# Substitutions in a minibinder against a hemerythrin-like protein

The target was a hemerythrin-like metal-binding protein from Nitrospirota.

Target sequence: MIQWDDSLSTGVKEIDDQHKEIIARINKLVSMTDKEKEVELDKTLRFLGGYVIDHFNHEEEYMIKYQYPEYDEHKGEHIKFLKSYSSLKKLFDSEGSSSLIINATEKQAVEWLVKHIQQIDKKMAFFLKSRMKKA

Starting binder: NEILRIASEADYDNNEDMLAGTALLVKLIKNSKDDSEIDEAIDLIVRIFKYVDDDYKPFLINHFKEAKERSDKKKVFAKLLSLVQ

Backbone model:
Amino acid sequence: MIQWDDSLSTGVKEIDDQHKEIIARINKLVSMTDKEKEVELDKTLRFLGGYVIDHFNHEEEYMIKYQYPEYDEHKGEHIKFLKSYSSLKKLFDSEGSSSLIINATEKQAVEWLVKHIQQIDKKMAFFLKSRMKKA
Amino acid sequence: NEILRIASEADYDNNEDMLAGTALLVKLIKNSKDDSEIDEAIDLIVRIFKYVDDDYKPFLINHFKEAKERSDKKKVFAKLLSLVQ
Repeated sequence: MIQWDDSLSTGVKEIDDQHKEIIARINKLVSMTDKEKEVELDKTLRFLGGYVIDHFNHEEEYMIKYQYPEYDEHKGEHIKFLKSYSSLKKLFDSEGSSSLIINATEKQAVEWLVKHIQQIDKKMAFFLKSRMKKA
Repeated sequence: NEILRIASEADYDNNEDMLAGTALLVKLIKNSKDDSEIDEAIDLIVRIFKYVDDDYKPFLINHFKEAKERSDKKKVFAKLLSLVQ
């Protein structure tokens, strides 16, 4: 179970609110039984392919607007997520709902998104917060 | 034998690609009537299995067990399981 605490805060309310929603959805997934996860797998993939990718687009818009120097590196992490998501989507299209996909999707969601929020987004938010105050 | 070519030429840059390639090969085994294709698929699966991170190996083993139970290729998947366990 992943819990929000203030050490995860980027200091940017919009981004923090999106991260809280992502964490809440991951915690709901982790708390489900195997049968519930099987039924909910399509919704989980739509969340990863929709909400999380839209969240990445919002971050990239801020980075471009304020000329974040490490934009290419940060976008590279988003591209790695998209590639992994695409592989899971192909697996789902090939097999339908299965324990292989459920376990892989949960592992990707938990490990990648929490690391990204804890490490990569904080660096970006520190820069953006400084630039946004000067505007 | 397009599935074998695609799986053998894939970049397997991450664990999820390895899972997808393995699932494709398992599907080929289930549907193939050609023992040579089946043997090639097994060899590719075993090679992928060696490189996938240990945390993902139980997911694949379970997938092979489900395929054994749900297909007419029980001896083939039993052989595969003996090679990876």

All structures and outcomes here were computed, with each effect taken from a comparison of predicted interfaces rather than a measurement.

## Helix 4 and target Lys107

Predicted affinity after D55S and F59I turned out higher than that of the starting design. In binder helix 4, Asp55 had formed a salt bridge with target Lys107 but lay near the like charge of Glu111. Neutral Ser55 hydrogen-bonded to Lys107, presumably without that repulsion. Ile59 kept the phenylalanine's contacts with target Asn103 and Lys107 and added hydrophobic Leu100. Either change could have helped, and both entered the running best.

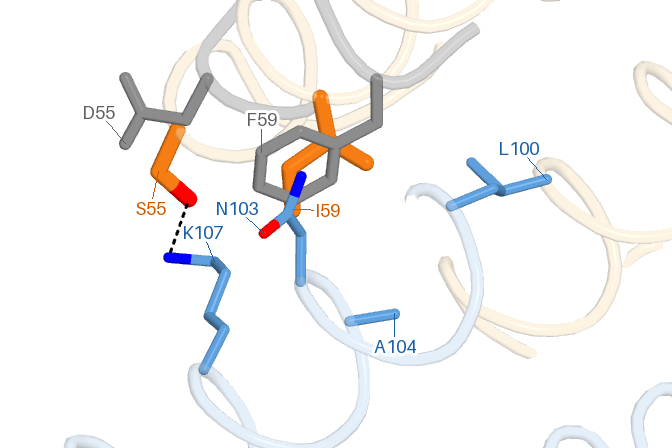
F59I and D55S beside target Leu100, Asn103, Ala104 and Lys107, with old side chains gray, new ones orange and target residues blue. Here and below, any dashes link polar atoms that lie close in one sampled model; the text follows the consensus of the predictions, so the two can differ.

## Helix 2 and its neighbors

E16D with E66K was flagged for a large predicted loss of affinity. Glu16, in binder helix 2, had hydrogen-bonded to target Ser84 and rested against Leu88, while Glu66 in helix 4 had hydrogen-bonded to target Ser99. Aspartate shortens the reach of one and lysine reverses the charge of the other. The mutant could not be placed reliably on the target, so its contacts were unknown, and it was dropped.

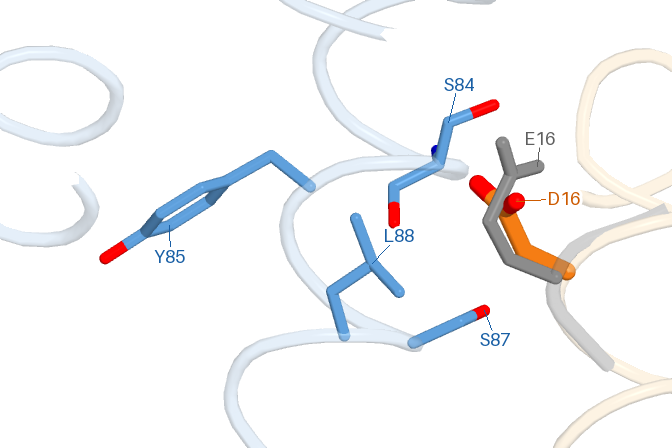
E16D laid onto the earlier pose, near target Ser84, Ser87 and Leu88.

In silico, the affinity of the E16W, A23E mutant fell far below the running best, and no dependable complex emerged. Tryptophan may have been too bulky for the space by target Ser84 and Leu88. Binder Ala23 had only grazed target Leu91 and Leu100, and a charged glutamate would probably suit those leucines poorly.

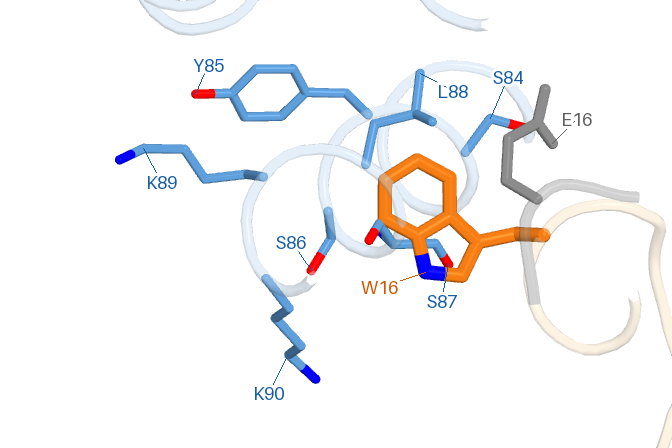
E16W laid onto the earlier pose, near target Ser84, Tyr85, Ser87 and Leu88.

Comparing N14Y plus E16M with the running best gave the running best a large advantage in predicted binding. The binder's loop residue Asn14 had brushed target Lys83, Ser84 and Ser87, where a tyrosine ring might not fit. Methionine removed the hydrogen-bonding group of Glu16. With the pose uncertain, neither could be singled out.

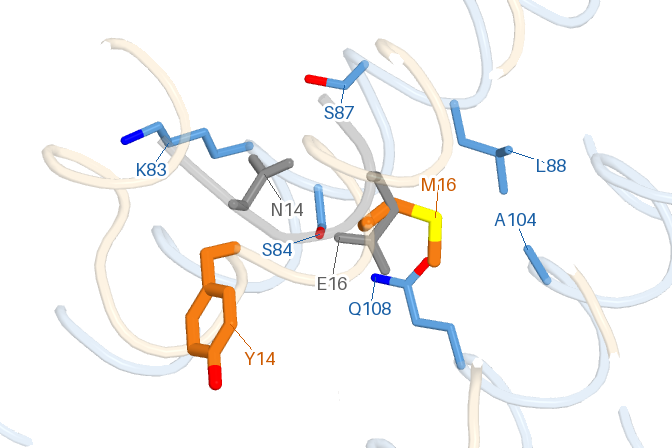
E16M and N14Y near target Lys83, Ser84, Ser87 and Leu88.

Modelled affinity after L19Y, K27E and S55D turned out far lower, without a trustworthy pose. Binder Leu19 had leaned on target Leu100, and Lys27 had formed a salt bridge with target Glu95. The substitutions enlarged the first, made the second the same charge as its partner, and returned an acid to position 55, near target Glu111. Any of these could have hurt.

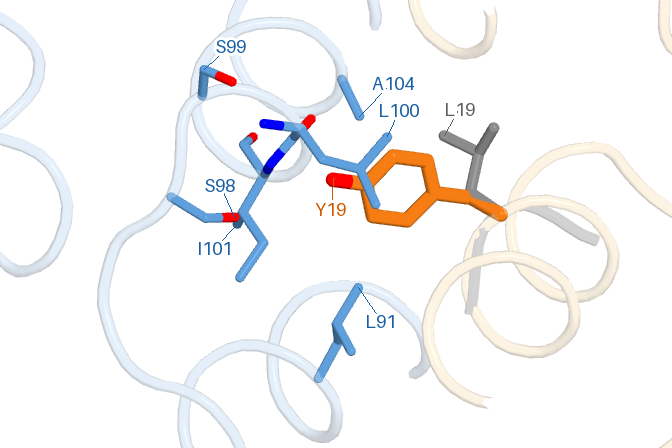
L19Y laid onto the earlier pose, near target Leu91, Leu100 and Ala104.

E16Q with L19I raised a flag for a steep drop in predicted affinity. Both look mild: glutamine keeps the length of the glutamate that met target Ser84 and Leu88, and isoleucine is as hydrophobic as the leucine that met target Leu100. Yet the binder had no settled position, and the old contacts did not explain so large an effect.

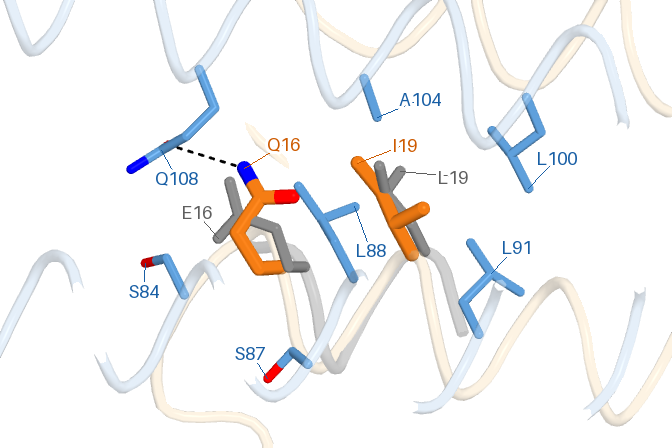
E16Q and L19I near target Ser84, Leu88, Leu91 and Leu100.

The computed affinity of the L19Y, K27M mutant declined sharply relative to the running best, again with an unreliable pose. Methionine could not preserve binder Lys27's salt bridge to target Glu95, and tyrosine may have crowded target Leu100. This repeat of L19Y still did not isolate it, since Lys27 had changed both times.

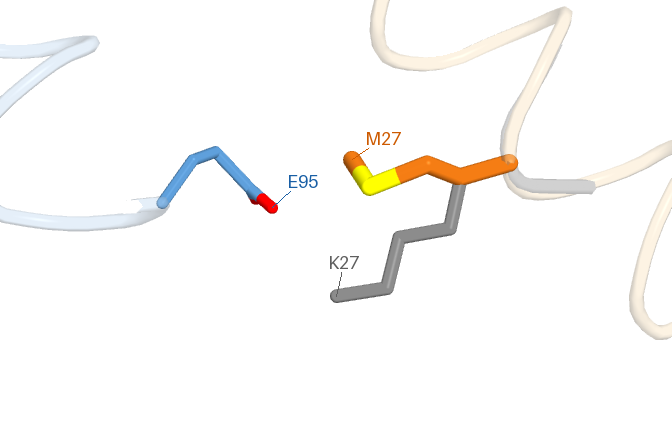
K27M laid onto the earlier pose, beside target Glu95.

Between D17E plus L60Y and the running best, predicted binding strongly favored the running best. Binder Asp17 had hydrogen-bonded to target Ser87, and Leu60 in helix 4 had only skimmed target Leu100. Both replacements were larger and may have been hard to accommodate, though no credible complex was available to show it.

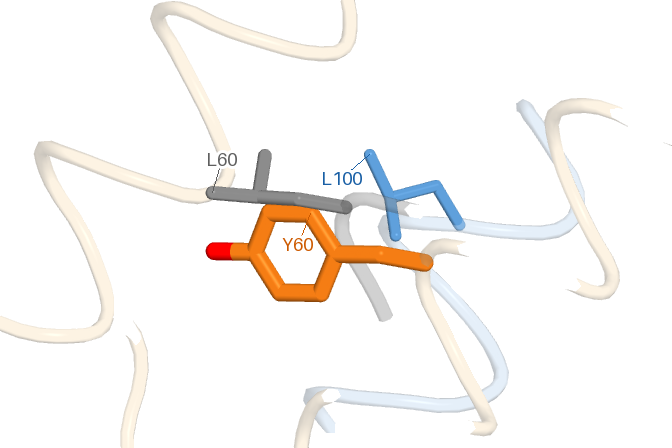
L60Y beside target Leu100.

## The target's Ser84 and Gln108 surfaces

Predicted affinity following D17S, K30L and Y56W turned out far higher. In binder helix 4, Tyr56 had lain against target Lys107 alone. Trp56 spread across Ala104, Lys107, Gln108 and Glu111, and hydrogen-bonded to Glu111. A broad indole ring can cover both a small alanine and the aliphatic stems of long polar residues, making this the likeliest contributor, though it was not tested alone.

Binder Ser17 gave up the aspartate's hydrogen bond to target Ser87, and position 30 had no lasting target contact before or after. Nearby, binder Asn14 gained a hydrogen bond to Ser87, while Glu16 came against Ser87 and hydrogen-bonded to target Gln108. All three substitutions were carried forward.

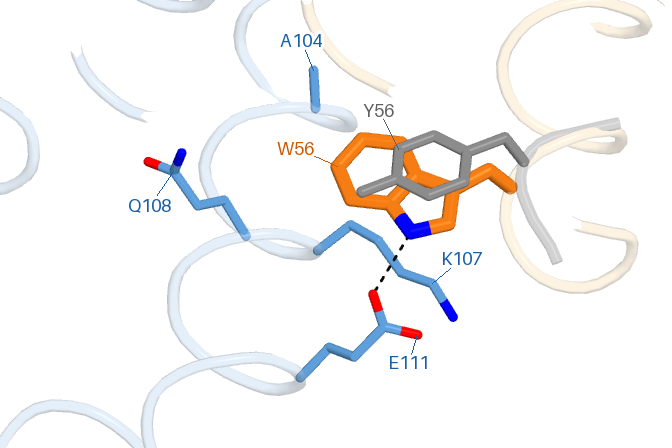
Y56W with target Ala104, Lys107, Gln108 and Glu111.

S55E with I59Y was flagged for a large loss in modelled affinity, and its pose was uncertain. Binder Ser55 had been making a backbone hydrogen bond with target Lys107 and a hydrogen bond with Glu111, which a glutamate might repel. Tyrosine also brought a bulky ring to where binder Ile59 had fitted against target Asn103 and Lys107.

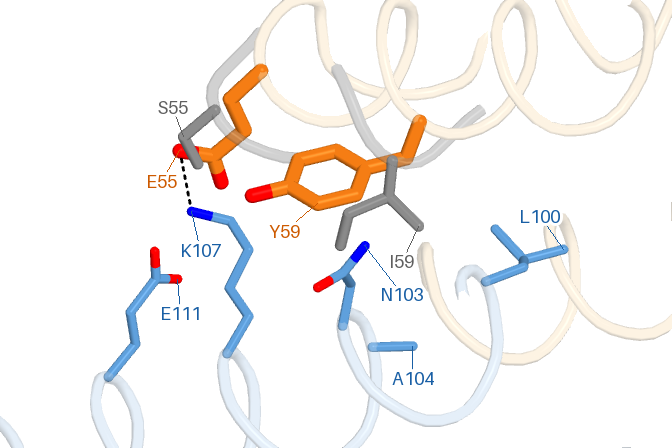
I59Y and S55E near target Leu100, Asn103, Lys107 and Glu111.

In silico, the affinity of the N14S, E16L, A23K mutant dropped well below the running best, with no convincing placement. The substitutions altered binder Asn14, which hydrogen-bonded to target Ser87, and removed the group by which Glu16 bonded to target Gln108. Lysine at 23 might have paired with target Glu95, which the alanine touched, but no net benefit appeared.

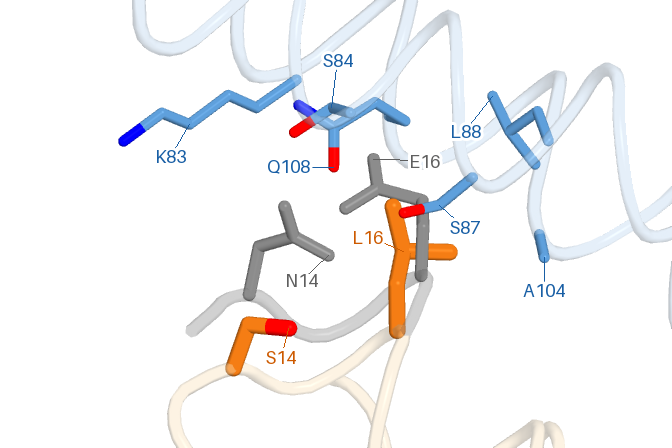
E16L and N14S near target Ser84, Ser87, Leu88 and Gln108.

S55R plus N62K, set against the running best, left the running best far ahead in predicted binding. Arginine in place of binder Ser55 could attract target Glu111, but would also bring bulk and like charge to Lys107. Binder Asn62 had only lightly met target Ser99 and Asn103. The complex was too uncertain to show which change mattered.

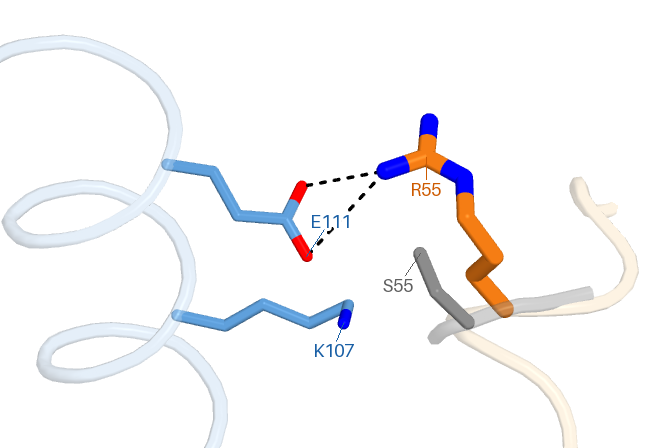
S55R beside target Lys107 and Glu111.

Computed affinity after E16V and K33D turned out higher. Binder Val16 kept contact with target Ser84, Leu88 and Gln108, while giving up the Ser87 contact and the hydrogen bond to Gln108. Loop position 33 stayed off the target. Binder Asn14 moved its hydrogen bond from Ser87 to Ser84, and Ala23 settled against target Leu91 and Leu100, as Leu19 eased away from Leu100 and Ala20 from Leu91.

A compact, branched, nonpolar side chain may suit this spot better than a partly buried charge. Aspartate, tryptophan, methionine, glutamine and leucine had all fared badly here, so hydrophobicity alone was probably not enough, although each had come with other changes. Both substitutions joined the running best.

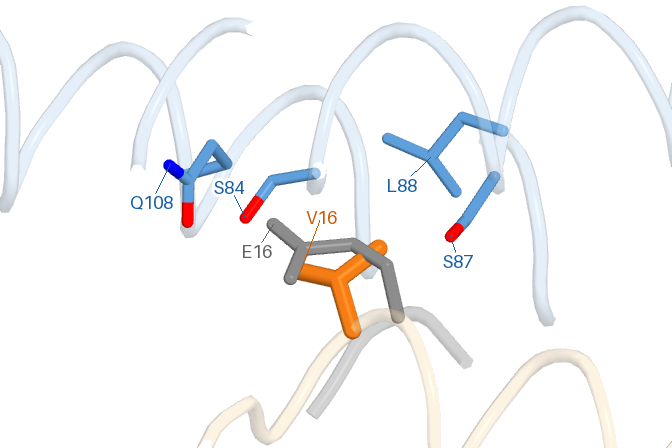
E16V with target Ser84, Ser87, Leu88 and Gln108.

## The binder's periphery and the Leu100 patch

E37V with R70K drew a flag for lower predicted affinity. Neither position, in binder helices 3 and 4 respectively, made sustained contact with the target before or after. Binder Glu66 nevertheless lost its hydrogen bond to target Ser99. The effect was presumably indirect, and the contacts did not reveal how it arose.

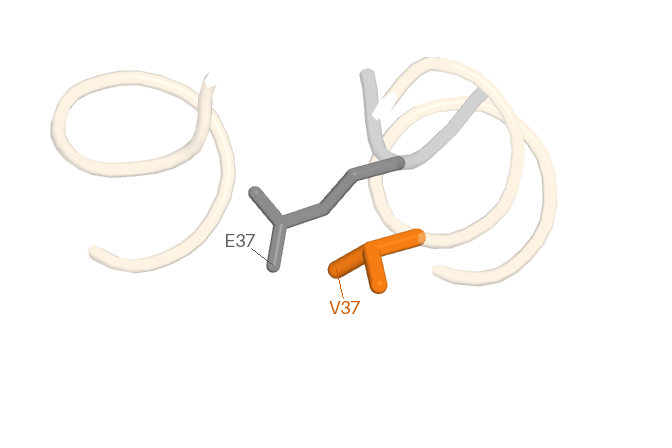
E37V, with no target residue close enough to be drawn.

The modelled affinity of the N1S, I59F mutant fell far short of the running best. The binder's N-terminal residue stayed clear of the target. Phe59 still met target Asn103 and Lys107 but lost isoleucine's contact with Leu100. Elsewhere, binder Asn14 lost its bond to Ser84, Val16 left Gln108 and Ala23 left Leu91. New contacts, including a salt bridge from binder Asp13 to target Lys83, evidently did not compensate.

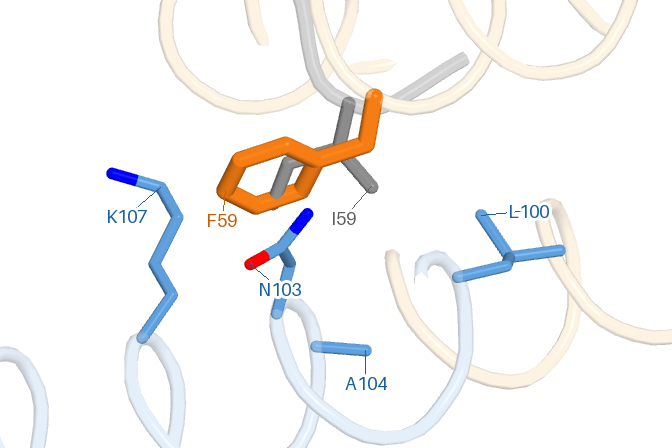
I59F near target Leu100, Asn103, Ala104 and Lys107.

For N1S, L4M and I59F against the running best, the predicted binding advantage went to the running best. Neither position 1 nor position 4, in binder helix 1, engaged the target. Phe59 again missed target Leu100, as did Ala23, while binder Leu19 regained it and Lys27 hydrogen-bonded to target Ser94. Those new bonds might have softened the loss, but the link to L4M was unclear.

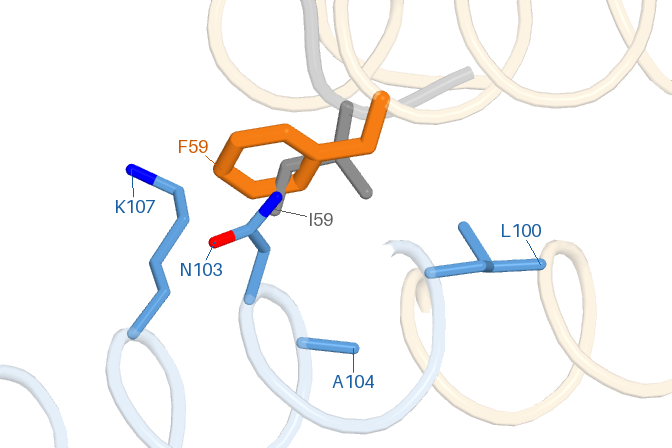
I59F beside target Leu100, Asn103, Ala104 and Lys107.

Predicted affinity following S17N, L19R and E66K turned out far lower, and no reliable pose was found. Binder Ser17 had only brushed target Ser87. Arginine put a charge where binder Leu19 had skirted the nonpolar target Leu100 and Ala104, and lysine replaced the Glu66 that bonded to target Ser99. Those two charges seemed the likelier causes.

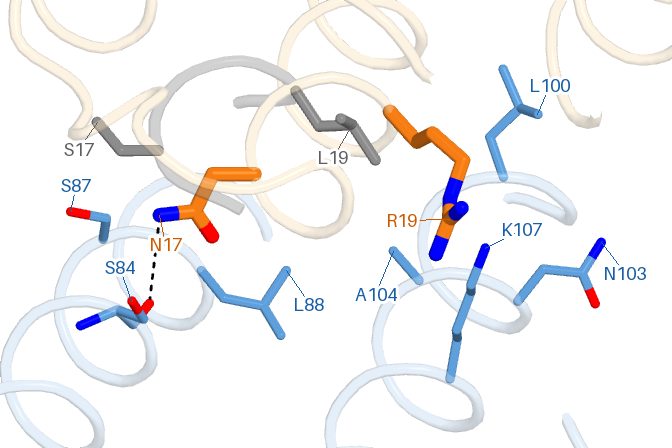
L19R and S17N near target Ser87, Leu88, Leu100 and Ala104.

Y12L with I59F was flagged for a loss of computed affinity. Binder loop position 12 had no persistent target contact either way. Phe59 and Ala23 lost target Leu100, and Glu66 lost Ser99, although Leu19 regained Leu100 and Asn14 and Ser55 added hydrogen bonds to the target's Lys80 backbone and Lys107. I59F had now declined with different distant partners, which suggested that branched isoleucine fitted by Leu100 better than a flat ring.

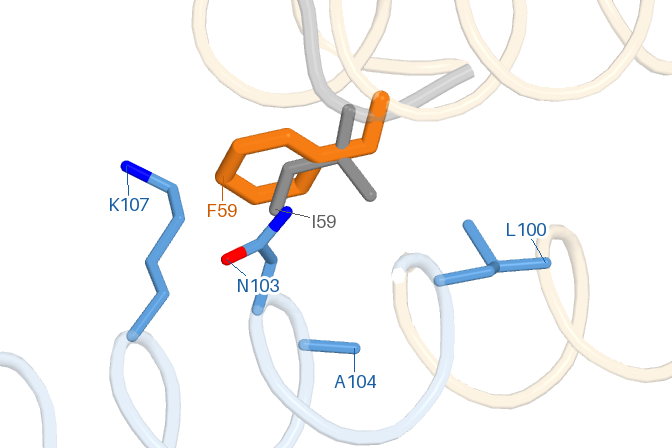
I59F with target Leu100, Asn103, Ala104 and Lys107.

In silico, the affinity of the D43E, Y51H mutant was about on par with the running best. Both positions lay in binder helix 3 and had no regular contact with the target in either design, consistent with the lack of effect. The running best was retained.

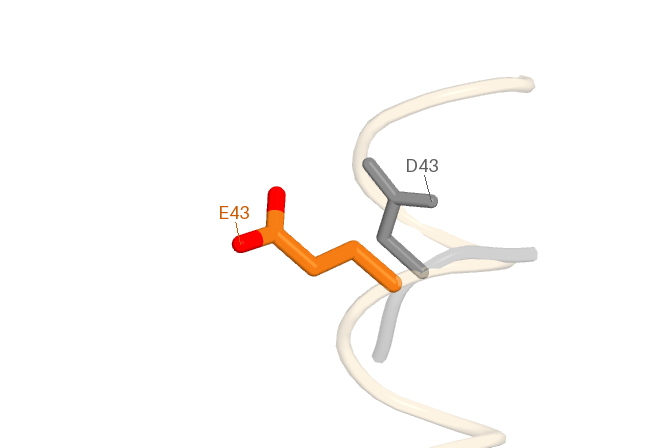
D43E, with no target residue near enough to be shown.

## The interface as a whole

The best design carried E16V, D17S, K30L, K33D, D55S, Y56W and F59I. It had a confidently modelled interface and was predicted to bind far better than the start.

Final binder: NEILRIASEADYDNNVSMLAGTALLVKLILNSDDDSEIDEAIDLIVRIFKYVDDSWKPILINHFKEAKERSDKKKVFAKLLSLVQ

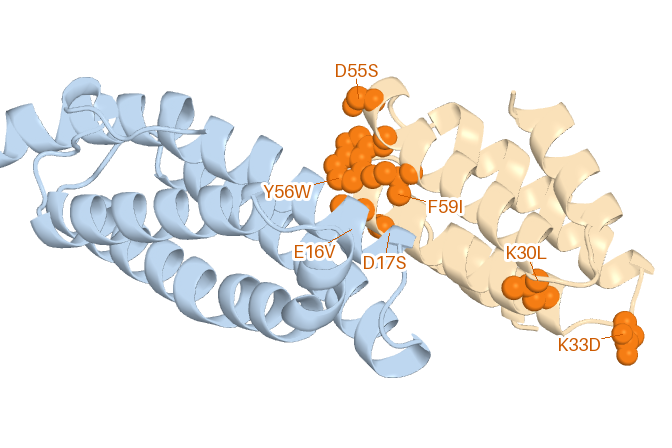
The final complex, with the target pale blue, the binder pale orange and side chains that differ from the start as orange spheres.

The predictions favored close, largely nonpolar packing from binder helices 2 and 4. On helix 4, that meant a broad tryptophan at 56 over target Ala104, Lys107 and Gln108, a branched isoleucine at 59 against Leu100, Asn103 and Lys107, and a small neutral serine at 55. On helix 2, it meant compact Val16 against target Ser84, Leu88 and Gln108, and small Ala23 against Leu91 and Leu100. Binder Ala20, Leu24 and His63 added packing with target Ser87, Leu91 and Leu100, respectively. Polar partners completed the site: binder Asn14 with target Ser84, Lys27 with Glu95, and Glu66 with Ser99.

The predictions disfavored mutants with aromatic rings at 59, charges at 55, long or bulky residues at 16, charged residues at 23, or replacements for Leu19, Lys27 or Glu66. Because substitutions always came in groups, these preferences remain inferences, best supported for isoleucine over phenylalanine at 59.